User: The target is a bacterial BrnT family toxin.

Target sequence: MEFEWDESKRTTNIAKHGLDFLDVWEAFHNLLLVRKDTRKEYGEDRWQGIGMIEDQIVVVVFTVRSSDKVRIISLRKANKHERQGYERFRNEKENLKNPVEPNPEDERS

Starting nanobody, numbered sequentially: EVQLVESGGGLVQAGGSLRLSCVASGIDISDYGLAWYRQPPGNERDWVATIVGELTDYADSVKGRFTVSRDNAKNTLYLQMNSLEPEDTATYYCWDSESNIWGQGTLVTVSS

All structures and effects discussed here come from computed predictions of the interface, not from measurements.

Would you expect Leu55 to Tyr to help this binder engage the target?

Expert: No, it should greatly hinder engagement. Leu55, in CDR2, packs against the target's Met1, Val64, Asp68 and Val70, whereas the variant has no reliable pose. Tyrosine may fit this mostly hydrophobic patch poorly. The starting design remains the parent sequence, which only an improved variant replaces.

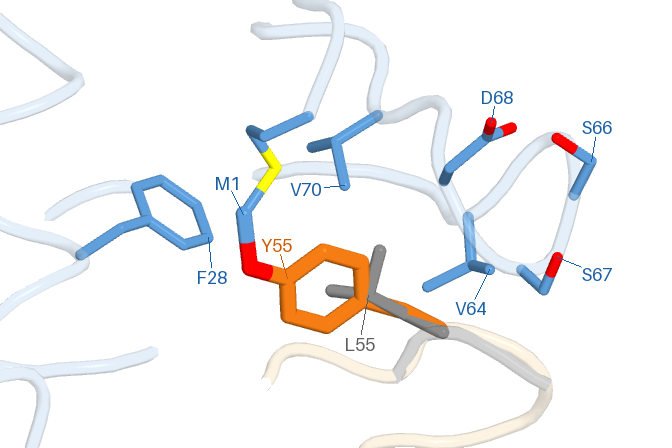
Leu55 to Tyr near the target's Met1, Val64 and Val70, with the old side chain gray, the new one orange and target residues blue. Here and below, any dashes link polar atoms that lie close in one sampled model; the discussion ignores those that don't recur across predictions.

User: Is the Glu54 to Ser variant worth synthesizing if my goal is tighter binding?

Expert: Probably not; predicted binding looks unchanged. Either side chain at this CDR2 position only grazes the target's Val64, Ser66 and Ser67, so the charge seems to matter little. Glu54 stays.

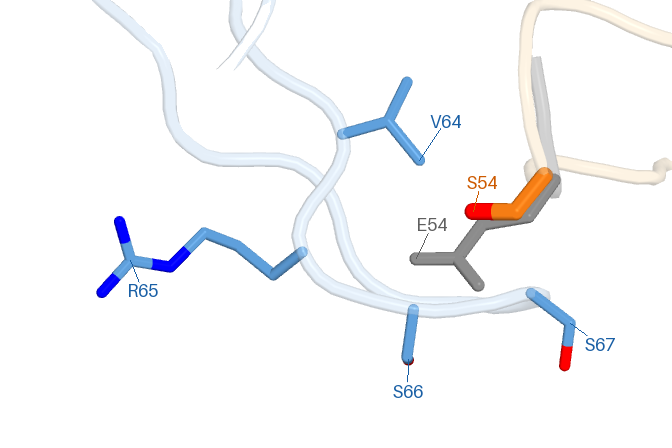
Glu54 to Ser beside the target's Val64, Ser66 and Ser67.

User: Could Glu98 to Trp cost the binder some of its grip?

Expert: No, the predicted grip tightens greatly. This CDR3 position trades a salt bridge with the target's Arg35 for packing along Leu33, Val34 and Arg35. Covering that strand with a broad ring apparently outweighs both the charge pair and some packing lost by the binder's Ser97 and Trp102. Trp98 joins the parent sequence.

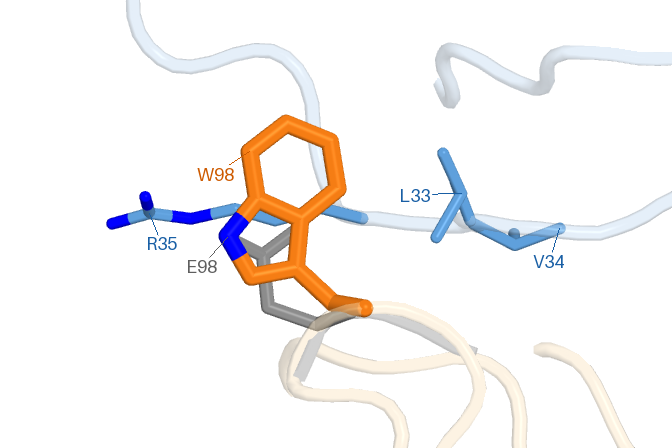
Glu98 to Trp by the target's Leu33, Val34 and Arg35.

User: What is your verdict on Asp31 to Gly with Ser97 to Thr: a help, a hindrance, or neither?

Expert: A predicted hindrance. In CDR1, Gly31 keeps the backbone hydrogen bond to the target's Lys36 but loses aspartate's salt bridge and packing. In CDR3, Thr97 preserves serine's hydrogen bond to the target's Val34 backbone. The lost Lys36 contacts are the likelier cause, though neither substitution appears alone.

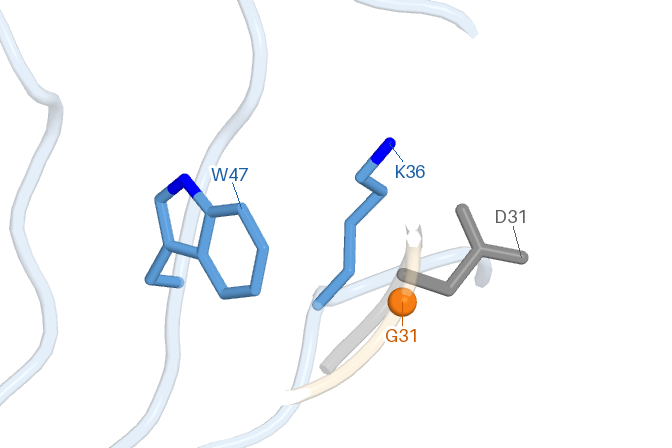
Asp31 to Gly near the target's Lys36 and Trp47.

User: How would Gly53 to Glu with Leu55 to Phe change engagement?

Expert: It weakens predicted engagement sharply. Gly53 in CDR2 only brushes the target's Trp47. Glutamate hydrogen-bonds to that residue and packs against it and Val64, but sits near the like-charged Asp45. Phe55 keeps leucine's partners. Repulsion, ring bulk or both could be responsible.

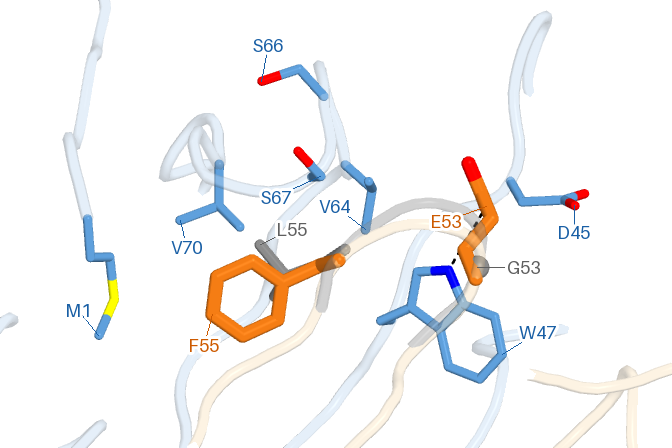
Gly53 to Glu and Leu55 to Phe among the target's Asp45, Trp47, Val64 and Val70.

User: Would you expect Asp31 to Gln with Leu55 to Ile to help?

Expert: No, they should hinder engagement severely. Glutamine lacks the charge that pairs with the target's Lys36, and isoleucine branches differently from the leucine lying against Val64 and Val70. With no dependable pose, these explanations remain guesses.

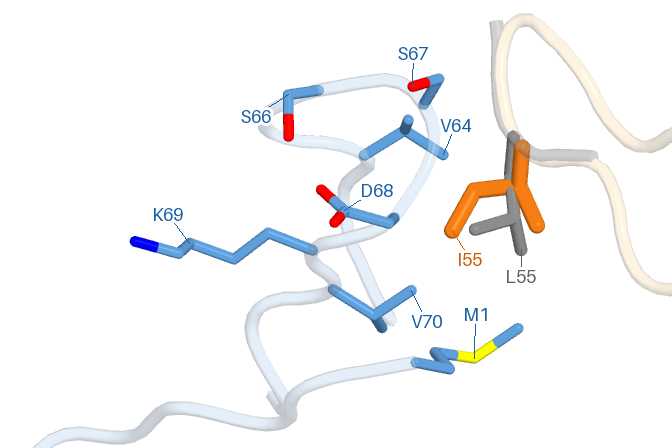
Leu55 to Ile near the target's Met1, Val64 and Val70.

User: Is Asp31 to Gly with Tyr32 to Phe worth synthesizing?

Expert: No, it is predicted to bind worse. In CDR1, Phe32 packs on the target's Arg35 as tyrosine does, while Gly31 again gives up the Lys36 salt bridge and packing. Two weaker variants sharing that loss suggest the aspartate matters.

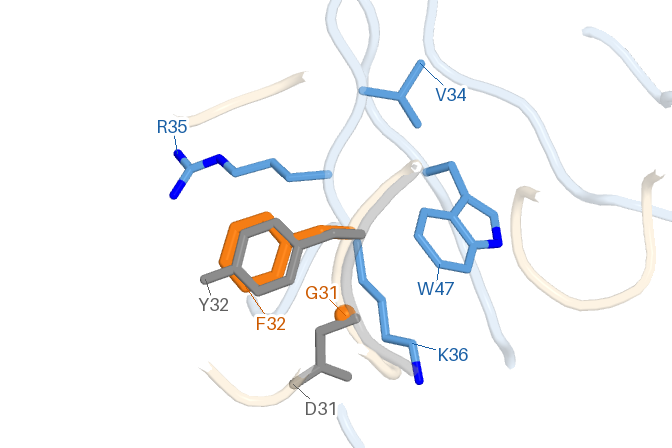
Asp31 to Gly and Tyr32 to Phe beside the target's Arg35 and Lys36.

User: Could Tyr32 to Ser with Gly53 to Leu cost some grip?

Expert: Yes, the predicted grip loosens drastically, and the pose becomes uncertain. Serine removes the ring resting on the target's Arg35, while leucine adds bulk near its Trp47. Either might disrupt the fit.

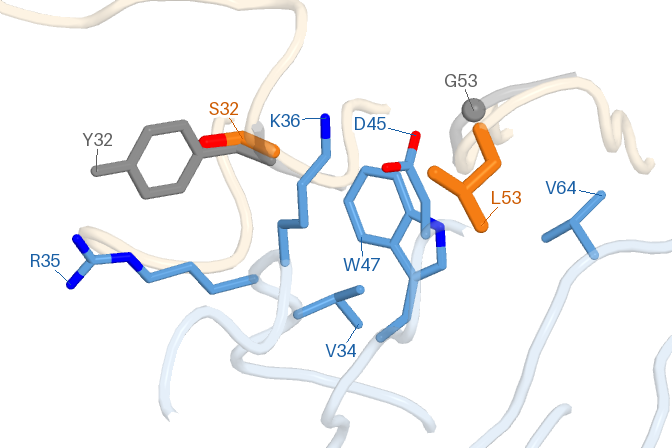
Tyr32 to Ser and Gly53 to Leu, laid onto the parent's pose, near the target's Arg35 and Trp47.

User: What is your verdict on Gly33 to Leu with Leu55 to Asn?

Expert: A major predicted hindrance. Gly33 in CDR1 shares a backbone hydrogen bond with the target's Val34, which a side chain might obstruct. Asn55 would put a polar group against the target's Val64 and Val70. No credible pose emerges to check either idea.

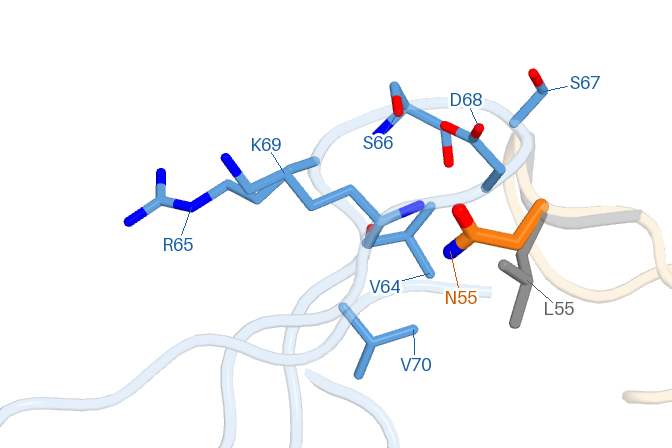
Leu55 to Asn, laid onto the parent's pose, near the target's Val64, Asp68 and Val70.

User: How would Gly33 to Met change engagement?

Expert: It weakens predicted engagement. Methionine packs on the target's Leu32 and Val34, but the backbone hydrogen bond disappears, and the binder's Val52 loses contact with the target's Val34 and Phe62. Glycine probably lets the two backbones approach closely.

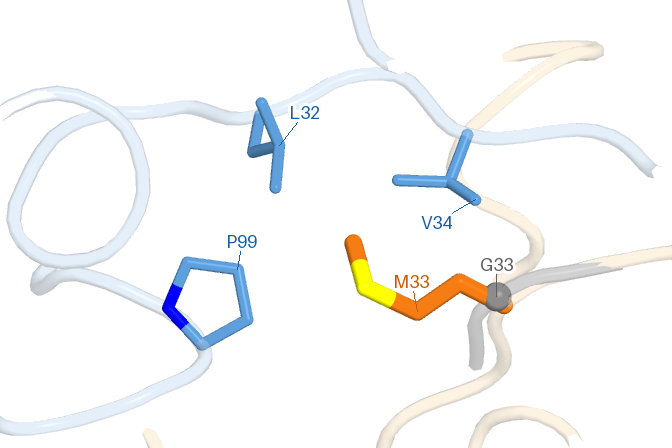
Gly33 to Met by the target's Leu32 and Val34.

User: Would you expect Ser97 to Asp to help?

Expert: No, it should hinder engagement. Serine hydrogen-bonds to the target's Val34 backbone; aspartate bonds to the Leu33 backbone instead and packs on Leu32 and Leu33. A charge among these leucines is plausibly costlier than a small hydroxyl.

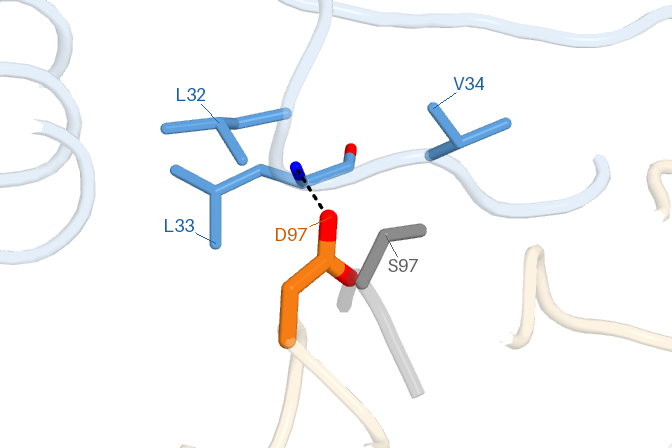
Ser97 to Asp near the target's Leu32, Leu33 and Val34.

User: Is Leu34 to Met with Val52 to Ile worth synthesizing?

Expert: Yes, likely worth it, as predicted binding improves. The binder's position 34, in CDR1, makes no lasting target contact with either residue. Ile52 in CDR2 keeps valine's packing on the target's Val34, Trp47 and Phe62, and the binder's Trp95 gains contact with Leu33. Isoleucine may fill the hydrophobic patch better, but the credit cannot be divided. Both enter the parent sequence.

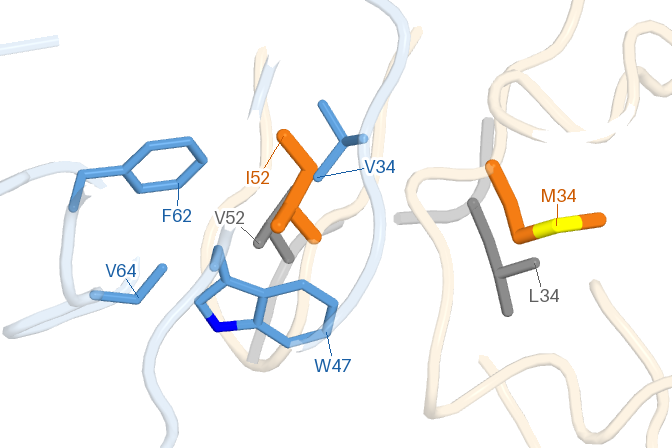
Val52 to Ile and Leu34 to Met, with the target's Val34, Trp47 and Phe62.

User: Could Asp31 to Arg with Gly33 to Asn cost some grip?

Expert: Yes, the predicted grip loosens greatly. Arg31 keeps only the backbone bond to the target's Lys36, and Asn33 replaces the backbone bond to Val34 with packing. The pose shifts, costing the binder's Trp95 and Ser97 contacts along the same stretch. Together the substitutions seem to misalign the binder on this strand.

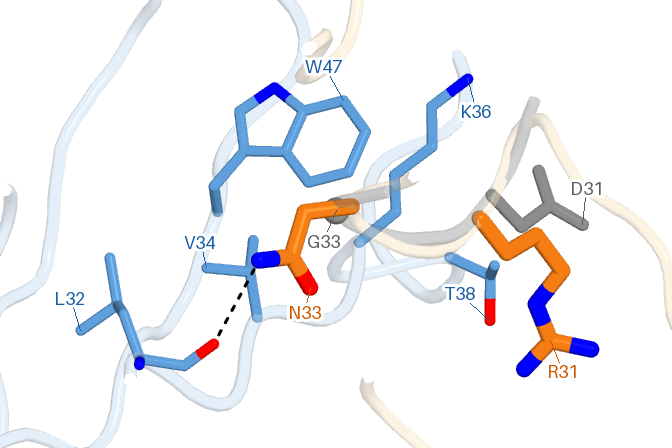
Asp31 to Arg and Gly33 to Asn near the target's Val34 and Lys36.

User: What is your verdict on Leu55 to Val with Asn100 to Phe?

Expert: A large predicted hindrance. Val55 retains leucine's partners and adds the target's Ser67. In CDR3, Phe100 keeps asparagine's packing on the target's Phe89 and reaches Leu33, but loses the hydrogen bond to Glu92. That loss or a poorer fit by the shorter valine could contribute.

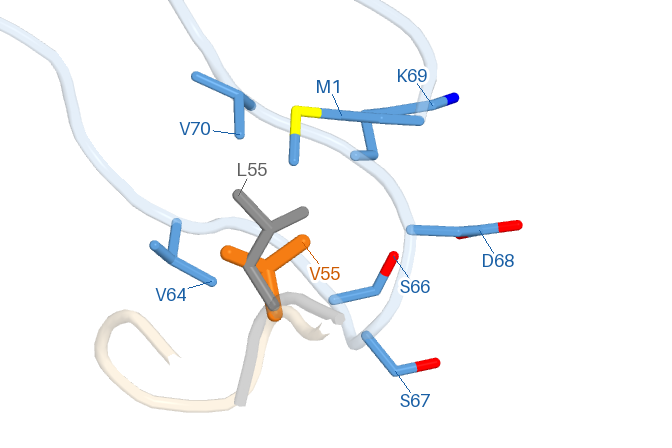
Leu55 to Val among the target's Met1, Val64, Ser67 and Val70.

User: How would Trp98 to Leu change engagement?

Expert: It weakens predicted engagement. Tryptophan covers the target's Leu33, Val34, Arg35 and, in this parent, Ile50, while leucine merely skims Leu33 and Phe89. Hydrophobicity alone seems insufficient without the ring's breadth.

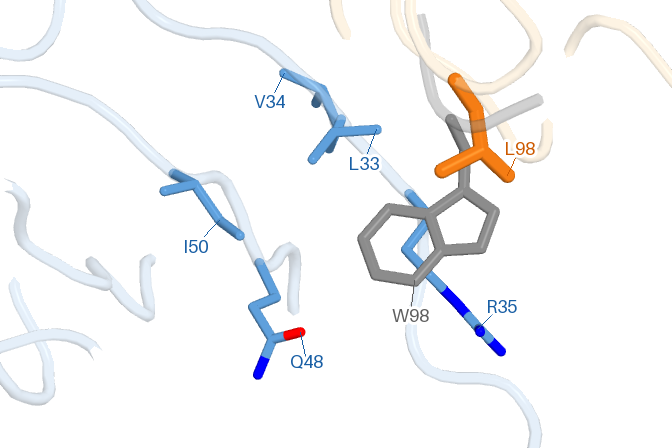
Trp98 to Leu near the target's Leu33, Val34, Arg35 and Ile50.

User: Would you expect Asn100 to Trp to help?

Expert: No, it should hinder engagement. Tryptophan spreads over the target's Leu33, Gly85, Arg88, Phe89 and Glu92 but forfeits the Glu92 hydrogen bond. The binder's Trp95 and Trp98 also lose packing, so the ring may unsettle its neighbors.

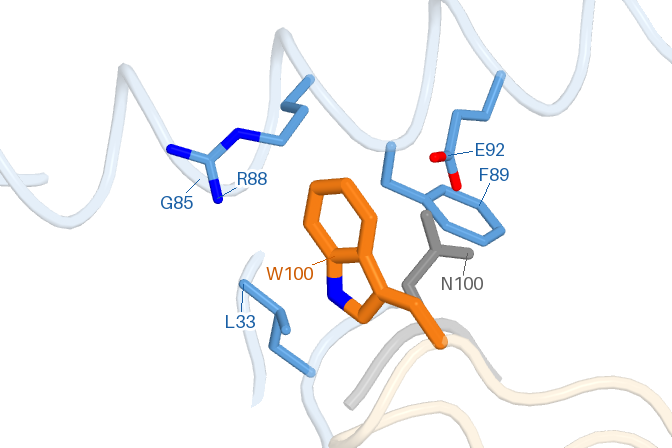
Asn100 to Trp by the target's Leu33, Arg88, Phe89 and Glu92.

User: Is Ile29 to Val with Ser99 to Asn worth synthesizing?

Expert: Yes, likely worth it; tighter binding is predicted. Position 29 in CDR1 has no stable target contact either way, and Asn99 in CDR3 adds only a glancing touch on the target's Phe89. The binder's Asp31 loses packing on Lys36 but keeps its salt bridge. These contacts do not explain the gain. Both substitutions join the parent sequence.

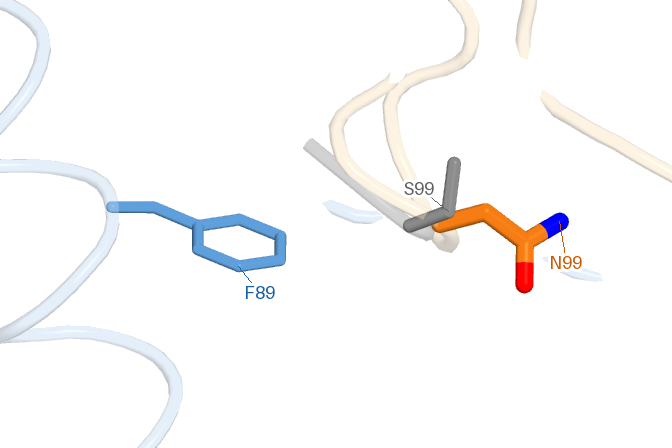
Ser99 to Asn near the target's Phe89.

User: Could Asp31 to Glu with Ile52 to Met cost some grip?

Expert: Yes, the predicted grip loosens sharply. Glu31 retains the charge and backbone bond, yet loses the salt bridge to the target's Lys36 and packs on Thr38. Met52 touches the same residues as isoleucine. Glutamate's extra length or methionine's unbranched shape may be responsible. The parent sequence stands.

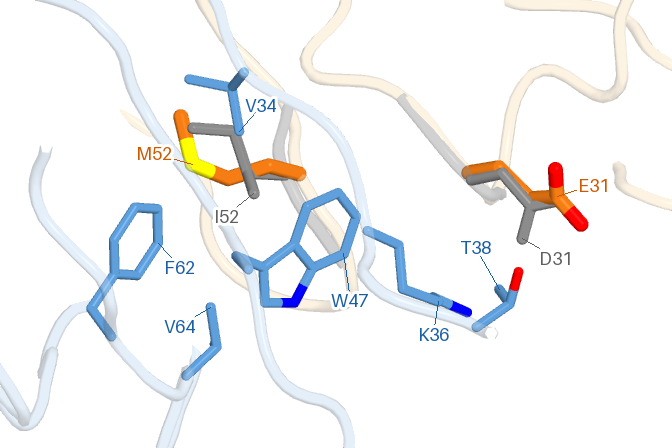
Asp31 to Glu and Ile52 to Met near the target's Lys36, Thr38, Trp47 and Phe62.

User: Which design comes out best, and what does this target want?

Expert: The best carries Ile29 to Val, Leu34 to Met, Val52 to Ile, Glu98 to Trp and Ser99 to Asn. Its interface is confidently modelled, and it is predicted to bind far better than the start.

Final sequence: EVQLVESGGGLVQAGGSLRLSCVASGIDVSDYGMAWYRQPPGNERDWVATIIGELTDYADSVKGRFTVSRDNAKNTLYLQMNSLEPEDTATYYCWDSWNNIWGQGTLVTVSS

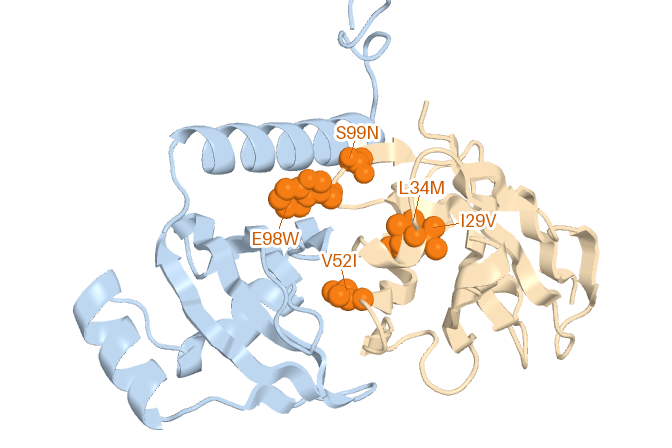
The whole final complex, target pale blue and binder pale orange, with side chains that differ from the start as orange spheres.

The predictions favor a binder that closely follows the target's strand from Leu33 to Lys36. That means a broad tryptophan at binder position 98 to cover it, glycine at 33 and a small hydroxyl at 97 to bond with the Val34 backbone, and aspartate at 31 to pair with Lys36. An aromatic ring at 32 rests on Arg35, and Trp95 packs on the target's Leu31 and Leu33.

On either side, they favor isoleucine at 52 against the target's Val34, Trp47 and Phe62, leucine at 55 against Met1, Val64 and Val70, and asparagine at 100 bonding to Glu92.

They disfavor bulk at binder position 33, aspartate at 97, large rings at 100 and tyrosine at 55. Every other replacement of Leu55, Asp31 or Gly53 also fares worse, though only in paired substitutions. Extra contacts tend not to pay when they displace a hydrogen bond or a neighbor's packing.